The binder covers a surface of Rhizobium signal peptidase I built mostly from loops, where serine-rich stretches lie beside a methionine and several aromatic side chains. The binder is a 126-residue nanobody, with binding loops CDR1, CDR2 and CDR3. All structures and outcomes here are computed, not measured.

Target sequence: MTERAITGLSPMLPRDCDVARMKRDLCGIKPFTIPSSSMSPNIEESELVAAQILEYSPISRGDIIVHKAQFYDAGETIAITRVVGLPGETVEMRDGHVRINGATLANVATGQTVTSDSFSGNIYTETTPEGRRYSILMSSDPSSGVIRDFGPVTLPEDSYFVLGDNRDNSMDSRYPQYFNGDGFVKRANIIGVSVSVLASRNPERIGKQLR

Starting nanobody: QVQLQESGGGLVAAGGSLRLSCAASGNIKTIFSMGWYRQAPGKERELVASISFPGITKYADSVKGRFTISRDNAKNTVYLAMASLKPEDTAVYYCAADTGTGLLHLSPNPSDVDYWGQGTQVTVSS

Co-folded model of the target and the binder:
């Protein structure tokens, strides 16, 4: 593990993480590699992320969870997605803007853009009711069939509503028939919470804290 | 293993139409997204259109309104209907597929594609 990865990870470790615990069980940290751009710009494709897998409960809104998932015809796999809705809440989306129990989350353009031959999009800051802030990516010209209007749906007591940060290229809770059968992540399928980037093709991203 | 076989290329006058087909065989249940890239002489291979299993489509700006991608899941075949063809559409067209999970489109980066066809030539004369 590089010096940059250690520096980025160290503030995210449990308070009781000493050398002995690090040697014994890595202070409850496990690495995951997910070959997906669905969490861009926060996690880029093929990056190695550190996740806390011990004593990570309760799950907070805005957590980037590592979880078991069933995508249509792909079998069970491991996915990484951001929690947006908590058990018992009503979630909806209107014109790409998330509403929780009727309240619209703040969604502010950063002025940063992403452009390539086949993609044009903007980075926004989404803010939860609790004041947690994170970047999301929204296409300037989303494909036909991409869900920008969804719900309302009320979550069961054991279920979480998740969205990829790459909002227009993420198979997530908006696509129930293609995601877990009902669109939800069950509490029992949550493996851990992602906390930092350990490895990346872009060296400047190593040690990035995932908020 | 997945094999992709293109057909339907050829020579056509400007303003004309062609329909490309790509049949997938082998371990096709692992394929989530399919689509078309093209490569003109001296240029890099570029994404033209993609379609995922649910039917979500993406097009390059240069072909929007002229090209239509469709998928017949029963036949494991993807089609590219090309209309209003221009000389700059002249290229080798490659069928592509990936087994990505959690995504809605093929990556625009060719190095992320899992399977390629052998290509079919499309030539648009002025």
């Amino acid at each position: 593990m590089t010096e940059r990865a250690i520096t980025g990870l160290s503030p995210m470790l449990p308070r009781d993480c000493d050398v002995a615990r690090m040697k014994r069980d890595l202070c409850g940290i496990k690495p995951f590699t997910i070959p997906s751009s669905s969490m861009s710009p926060n996690i880029e494709e093929s990056e190695l992320v550190a996740a806390q897998i011990l004593e990570y409960s309760p799950i907070s809104r805005g957590d980037i969870i590592v979880h078991k998932a069933q995508f249509y015809d792909a079998g069970e796999t491991i996915a990484i997605t951001r929690v947006v809705g908590l058990p018992g809440e009503t979630v909806e989306m209107r014109d790409g803007h998330v509403r929780i129990n009727g309240a619209t989350l703040a969604n502010v353009a950063t002025g940063q853009t992403v452009t390539s031959d086949s993609f044009s999009g903007n980075i926004y800051t989404e803010t939860t009711p609790e004041g947690r802030r994170y970047s999301i990516l929204m296409s300037s010209d989303p494909s036909s069939g991409v869900i920008r209007d969804f719900g309302p749906v009320t979550l069961p007591e054991d279920s979480y509503f998740v969205l990829g940060d790459n909002r227009d290229n993420s198979m997530d809770s908006r696509y129930p028939q293609y995601f877990n059968g009902d669109g939800f992540v069950k509490r029992a399928n949550i493996i851990g919470v992602s906390v930092s980037v350990l490895a990346s093709r872009n060296p400047e991203r190593i040690g990035k804290q995932l908020r | 293993q997945v094999q992709l076989q293109e057909s339907g290329g050829g020579l056509v006058a400007a303003g004309g139409s062609l329909r490309l087909s790509c049949a997938a065989s082998g371990n096709i249940k692992t394929i989530f997204s399919m689509g078309w890239y093209r490569q003109a002489p001296g240029k890099e291979r570029e994404l033209v259109a993609s379609i995922s299993f649910p039917g979500i489509t993406k097009y390059a700006d240069s072909v929007k309104g002229r090209f239509t991608i469709s998928r017949d899941n029963a036949k494991n075949t993807v089609y590219l209907a090309m209309a209003s063809l221009k000389p700059e559409d002249t290229a080798v067209y490659y069928c592509a597929a990936d087994t990505g999970t959690g995504l809605l489109h093929l990556s625009p980066n060719p190095s992320d594609v899992d399977y390629w066809g052998q290509g079919t030539q499309v030539t648009v004369s002025s």

Numbering is sequential along each chain and follows no antibody scheme. Each mutant is made from, and compared with, the working design, the best nanobody so far.

## Mutant 1: Gly102Leu

Gly102 in CDR3 forms a backbone-to-backbone hydrogen bond with target Met171. Applied to this binder, Gly102Leu is predicted to be detrimental to binding. The mutant has no reliable placement on the target, so its contacts are unknown. A side chain here may crowd the loop or restrict its shape.

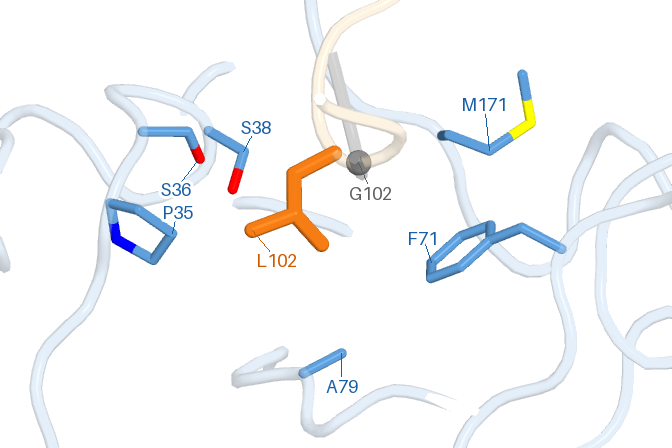
Gly102Leu, with the old residue in gray, the new in orange, and target residues including Pro35, Phe71 and Met171 in blue. These views use one predicted model apiece and draw its polar contacts as dashes; the text follows the consensus of the predictions, so the two can differ.

## Mutant 2: Leu104Ala

Leu104 in CDR3 rests against target Val146, Asn169, Ser170, Met171 and Tyr175, and its backbone hydrogen-bonds to Asn169. If Leu104Ala is made, the binder is expected to bind worse. No convincing complex emerges, probably because a methyl group cannot fill the space that leucine occupies.

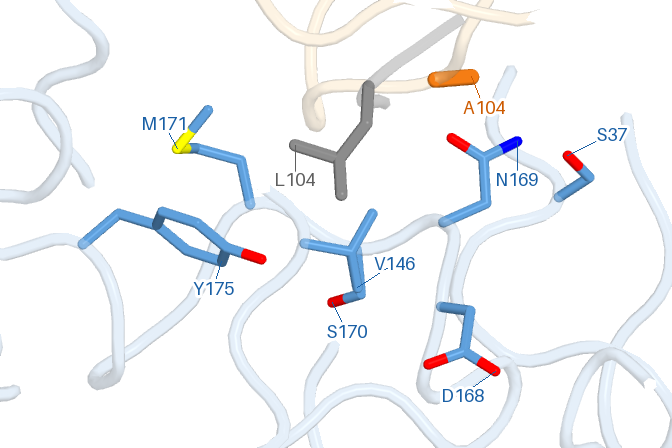
Leu104Ala, overlaid on the earlier design's pose, near target Val146, Asn169, Met171 and Tyr175.

## Mutant 3: Thr57Ser and Leu104Trp

Thr57 in CDR2 hydrogen-bonds through its backbone to target Ser143, while Leu104 lies against target Met171 and its neighbors. Consider Thr57Ser together with Leu104Trp: the pair hurts predicted binding. The binder's position becomes uncertain. Tryptophan may be too bulky, although the two effects cannot be separated.

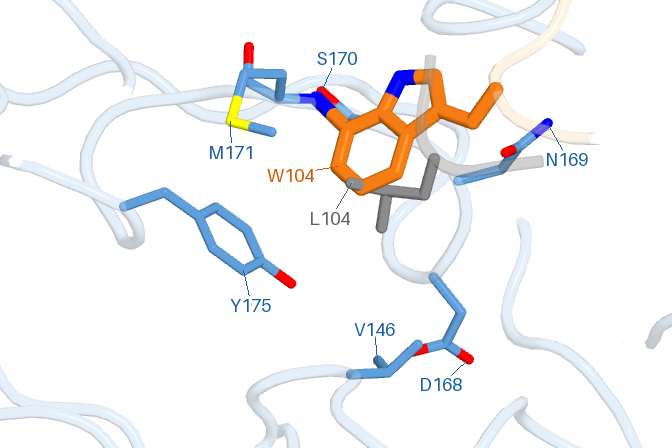
Leu104Trp among target Val146, Asn169, Met171 and Tyr175.

## Mutant 4: Ile56Leu

Ile56 in CDR2 lies against target Gly145. Assuming the binder acquires Ile56Leu, the complex is predicted to be about as stable as before. Leucine keeps that contact, and binder Lys58 gains contacts with target Asp141 and Ser143. Either isomer seems able to cover the glycine, and the working design keeps Ile56.

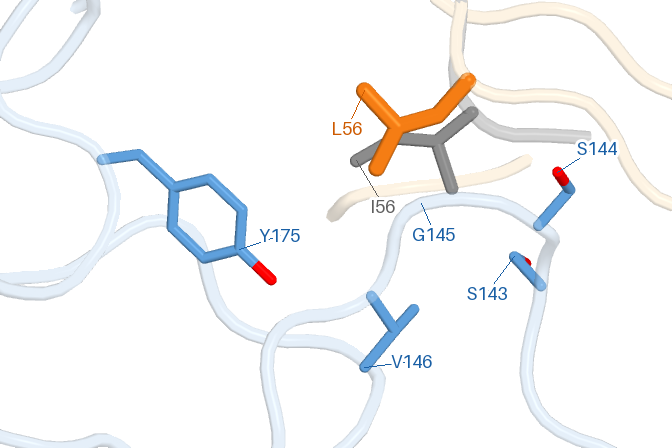
Ile56Leu beside target Ser143, Gly145 and Tyr175.

## Mutant 5: Leu104Phe

Leu104Phe puts an aromatic ring where leucine meets target Val146, Met171 and Tyr175. With this substitution, the modelled binder ends up binding worse. It finds no dependable pose, which suggests that hydrophobicity is not enough and that a flat ring fits less well than a branched chain.

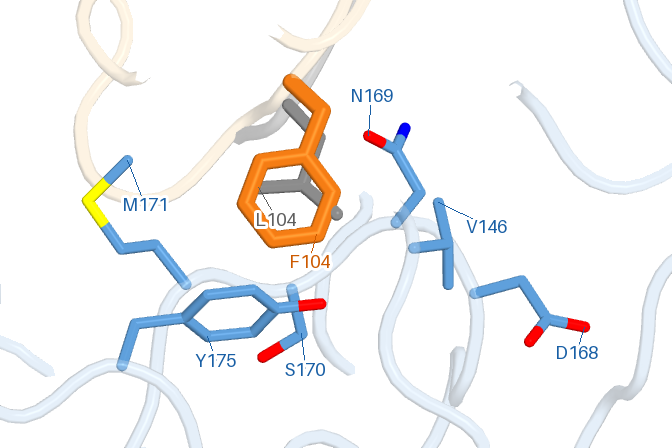
Leu104Phe among target Val146, Ser170, Met171 and Tyr175.

## Mutant 6: Thr57Glu and Leu103Ile

The backbone of binder Thr57 bonds to target Ser143, and Leu103 in CDR3 touches target Ser37, Ser38 and Asn169. Relative to the working design, Thr57Glu with Leu103Ile does essentially nothing to predicted binding. Glu57 only grazes Ser143, Ile103 loses Ser37, and binder Pro54 gains target Met171. Small losses and gains may cancel. Neither substitution is kept.

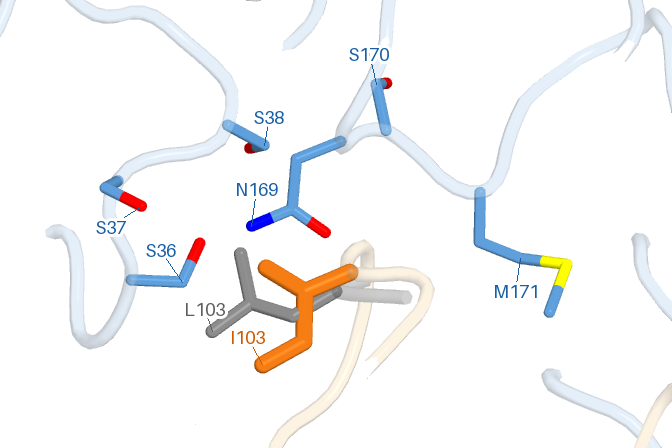
Leu103Ile near target Ser37, Ser38 and Asn169.

## Mutant 7: His105Phe

The side chain of His105 in CDR3 hydrogen-bonds to target Ser143 and Asn169. In this binder, His105Phe is predicted to be neutral for binding. Phenylalanine gives up those bonds but lies against both residues and retains a backbone bond to Asn169. Ring packing and the backbone bond may therefore suffice. His105 stays.

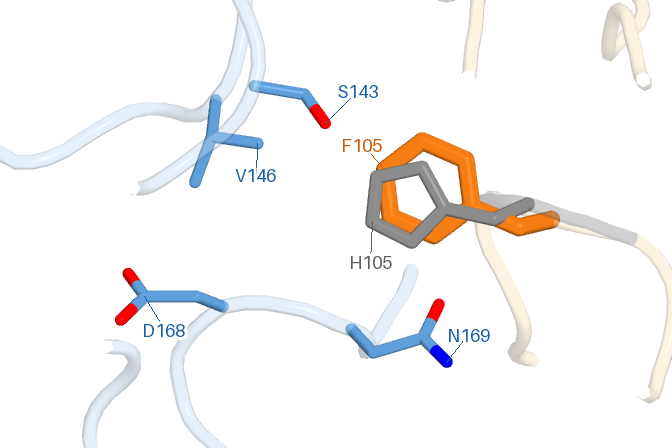
His105Phe beside target Ser143 and Asn169.

## Mutant 8: Phe53Ile and Thr101Ile

Phe53 in CDR2 touches target Tyr72, and Thr101 in CDR3 touches target Phe71. If Phe53Ile and Thr101Ile are made, the binder is expected to bind far better. Ile53 reaches both Tyr72 and Tyr178 of the target. Ile101 keeps Phe71, adds packing against target Pro35, and forms backbone hydrogen bonds with target Pro35 and Ser36.

Branched nonpolar side chains plausibly suit these ring-lined patches, but this comparison cannot divide the credit. Both substitutions enter the working design.

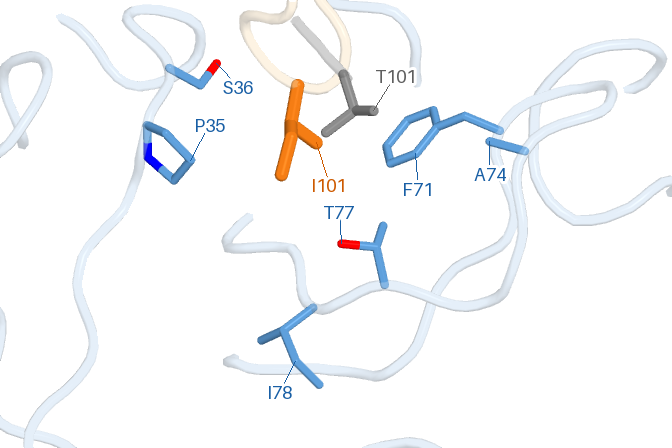
Thr101Ile near target Pro35, Ser36 and Phe71.

## Mutant 9: Ile101Thr

Binder Ile101 now engages target Pro35, Ser36 and Phe71. Consider the reversion Ile101Thr, with Ile53 left in place: it hurts predicted binding. Threonine retains only the Phe71 contact. This isolates a contribution from Ile101, whose larger nonpolar surface probably seats the loop where its backbone can bond to the target.

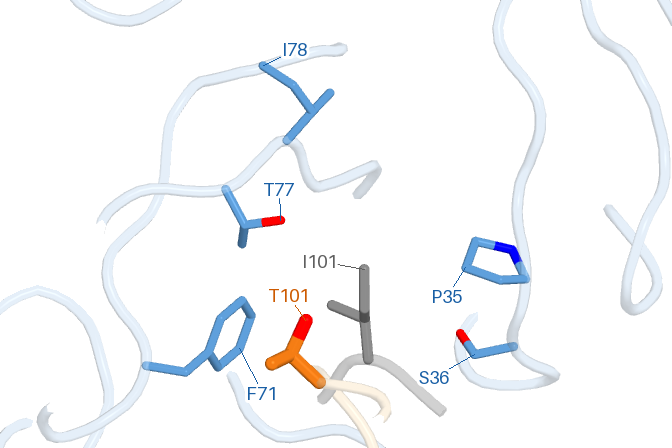
Ile101Thr near target Pro35, Ser36 and Phe71.

## Mutant 10: Ile53Ser

Binder Ile53 contacts target Tyr72 and Tyr178. Assuming the binder acquires Ile53Ser, the computed complex is far less stable. Serine loses Tyr72 and scarcely reaches Tyr178. It is probably too short and polar to cover the two rings.

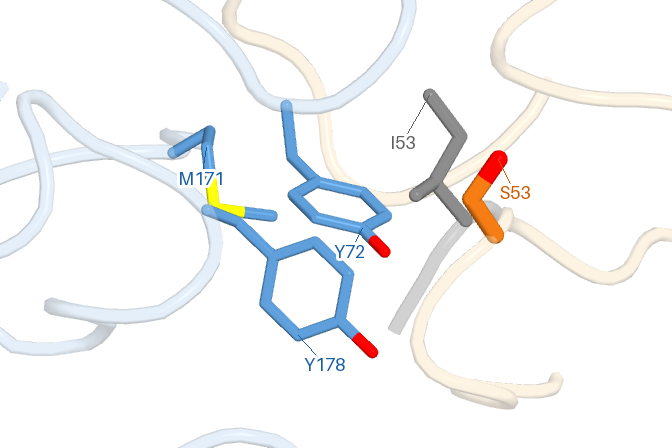
Ile53Ser with target Tyr72, Met171 and Tyr178.

## Mutant 11: Gly102Tyr

Gly102Tyr adds a large side chain where the binder's backbone bonds to target Met171. The modelled binder ends up binding far worse. Yet tyrosine keeps that bond, touches target Ile34, Pro35, Ser36, Phe71 and Ala79, and hydrogen-bonds to the backbone of target Ile78.

Elsewhere, binder Phe32, Ile56 and Lys58 lose contacts. Making room for the ring may shift the rest of the interface, in line with the crowding suspected for leucine. More contacts at one position need not make a better design.

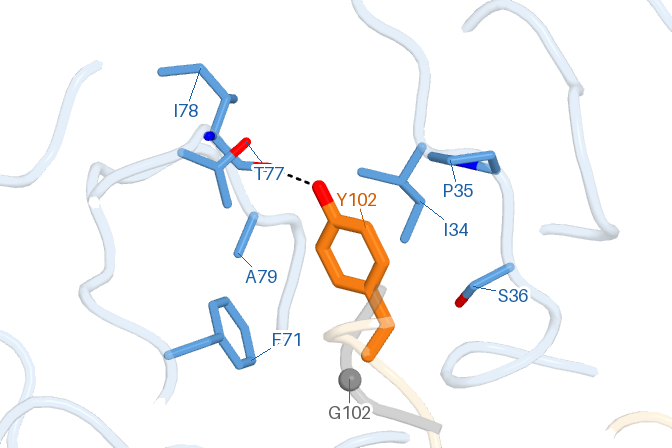
Gly102Tyr among target Ile34, Pro35, Phe71 and Ile78.

## Mutant 12: Leu103Thr

Binder Leu103 lies on a polar patch formed by target Ser37, Ser38 and Asn169. Relative to the working design, Leu103Thr improves predicted binding. Threonine touches only Asn169, while binder Lys58 gains contact with target Ser143 and the backbone of binder Pro108 bonds to target Ser118. A smaller, more polar residue may suit the patch and let nearby segments settle, though its own contacts do not explain the gain. Thr103 joins the working design.

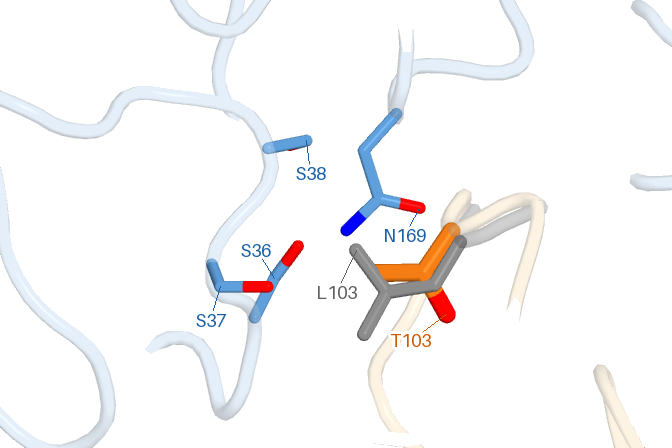
Leu103Thr near target Ser36, Ser37, Ser38 and Asn169.

## Mutant 13: Pro54Leu

Pro54 in CDR2 sits against target Met171 and Tyr178. Applied to this binder, Pro54Leu is predicted to be strongly detrimental to binding. Leucine keeps both contacts and adds target Tyr175. Other contacts also appear, but binder Ile56 and Lys58 lose target Ser143, and Lys58 loses its bond to the backbone of target Asp141. Proline's rigid ring probably holds CDR2 in a favorable shape.

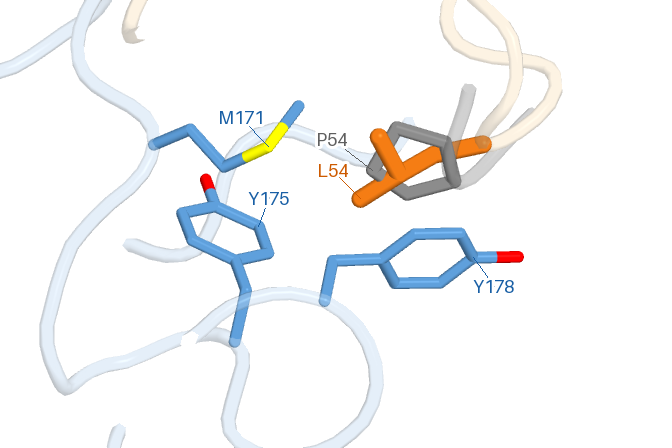
Pro54Leu against target Met171, Tyr175 and Tyr178.

## Mutant 14: Thr103Asn and Leu104Val

Binder Thr103 touches target Asn169, and Leu104 touches target Asn169, Ser170, Met171 and Tyr175. If Thr103Asn and Leu104Val are made, the binder is expected to bind far worse. Asn103 adds hydrogen bonds to target Ser37 and Asn169, but Val104 loses Ser170 and Tyr175, and binder Ile101 parts from target Pro35. Valine's shorter reach is a plausible cause, though asparagine may contribute.

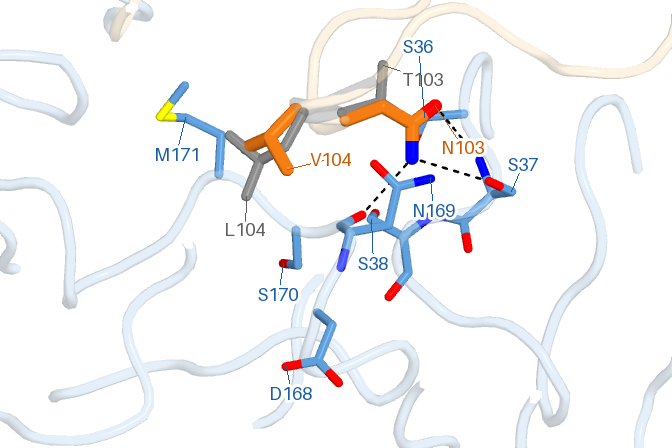
Thr103Asn and Leu104Val near target Ser37, Asn169 and Met171.

## Mutant 15: Leu104Arg

Binder Leu104 offers a nonpolar surface to target Met171 and Tyr175. Consider Leu104Arg: it greatly hurts predicted binding. No trustworthy pose results. A long, charged side chain probably fits poorly here and is costly to withdraw from water.

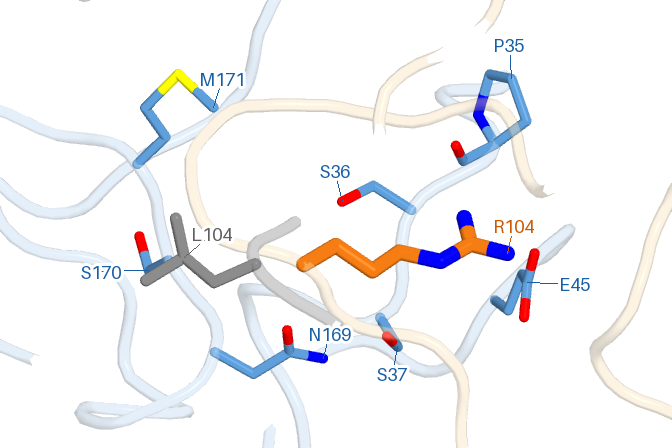
Leu104Arg, overlaid on the earlier design's pose, near target Ser37, Glu45, Asn169 and Met171.

## Mutant 16: Pro54Glu and Pro108Ile

Binder Pro54 contacts target Met171 and Tyr178, while Pro108 in CDR3 rests on target Ser118 and Phe119. Assuming the binder acquires Pro54Glu and Pro108Ile, the complex is predicted to be far less stable. The mutant cannot be placed with confidence. Removing the prolines may loosen both loops, and glutamate brings charge to a largely nonpolar patch, but neither substitution is tested alone.

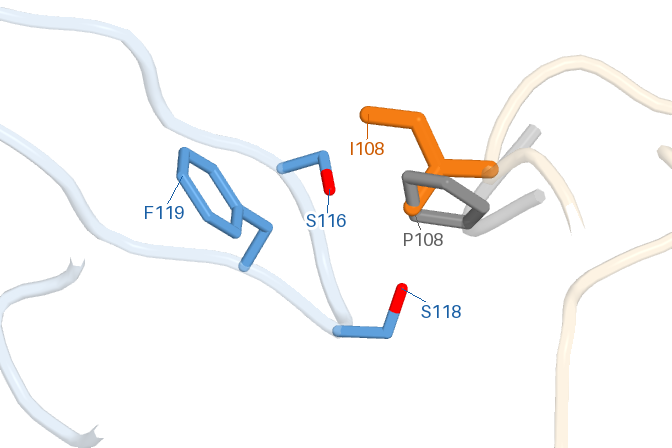
Pro108Ile beside target Ser116, Ser118 and Phe119.

## What the target wants

The best design carries Phe53Ile, Thr101Ile and Leu103Thr. It is predicted to bind far better than the starting nanobody, and its interface is modelled with confidence.

Final nanobody: QVQLQESGGGLVAAGGSLRLSCAASGNIKTIFSMGWYRQAPGKERELVASISIPGITKYADSVKGRFTISRDNAKNTVYLAMASLKPEDTAVYYCAADTGIGTLHLSPNPSDVDYWGQGTQVTVSS

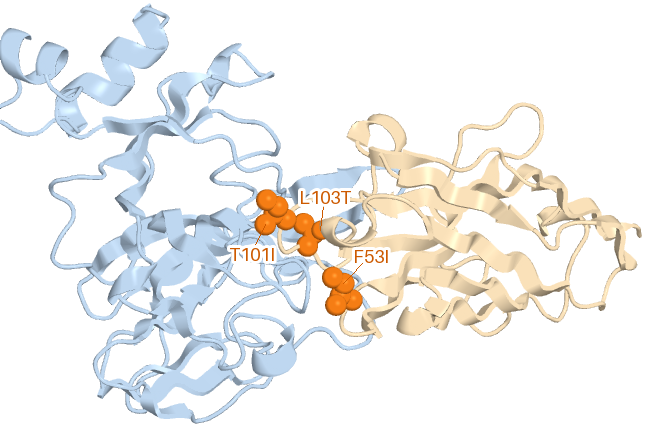
The whole final complex, with the target pale blue, the binder pale orange, and side chains that differ from the start as orange spheres.

The predictions favor a CDR3 whose residues 101 to 105 lie close enough to form backbone hydrogen bonds with target Pro35, Ser36, Asn169 and Met171. Along this binder segment they favor nonpolar isoleucine at 101, glycine at 102, small polar threonine at 103, and leucine at 104 against target Met171 and Tyr175. Position 105 accepts either histidine or phenylalanine.

In CDR2, they favor a branched hydrophobic residue at 53 against target Tyr72 and Tyr178, proline at 54, and isoleucine or leucine at 56. Binder Lys58 and Lys64 form modelled salt bridges with target Asp141, although no mutant tests their value.

The predictions argue against bulk at binder position 102, a small polar residue at 53 or 101, the loss of Pro54, and smaller, aromatic or positively charged replacements for Leu104. Overall, they favor side chains that fit their own patch while leaving the neighboring loops in contact with the target.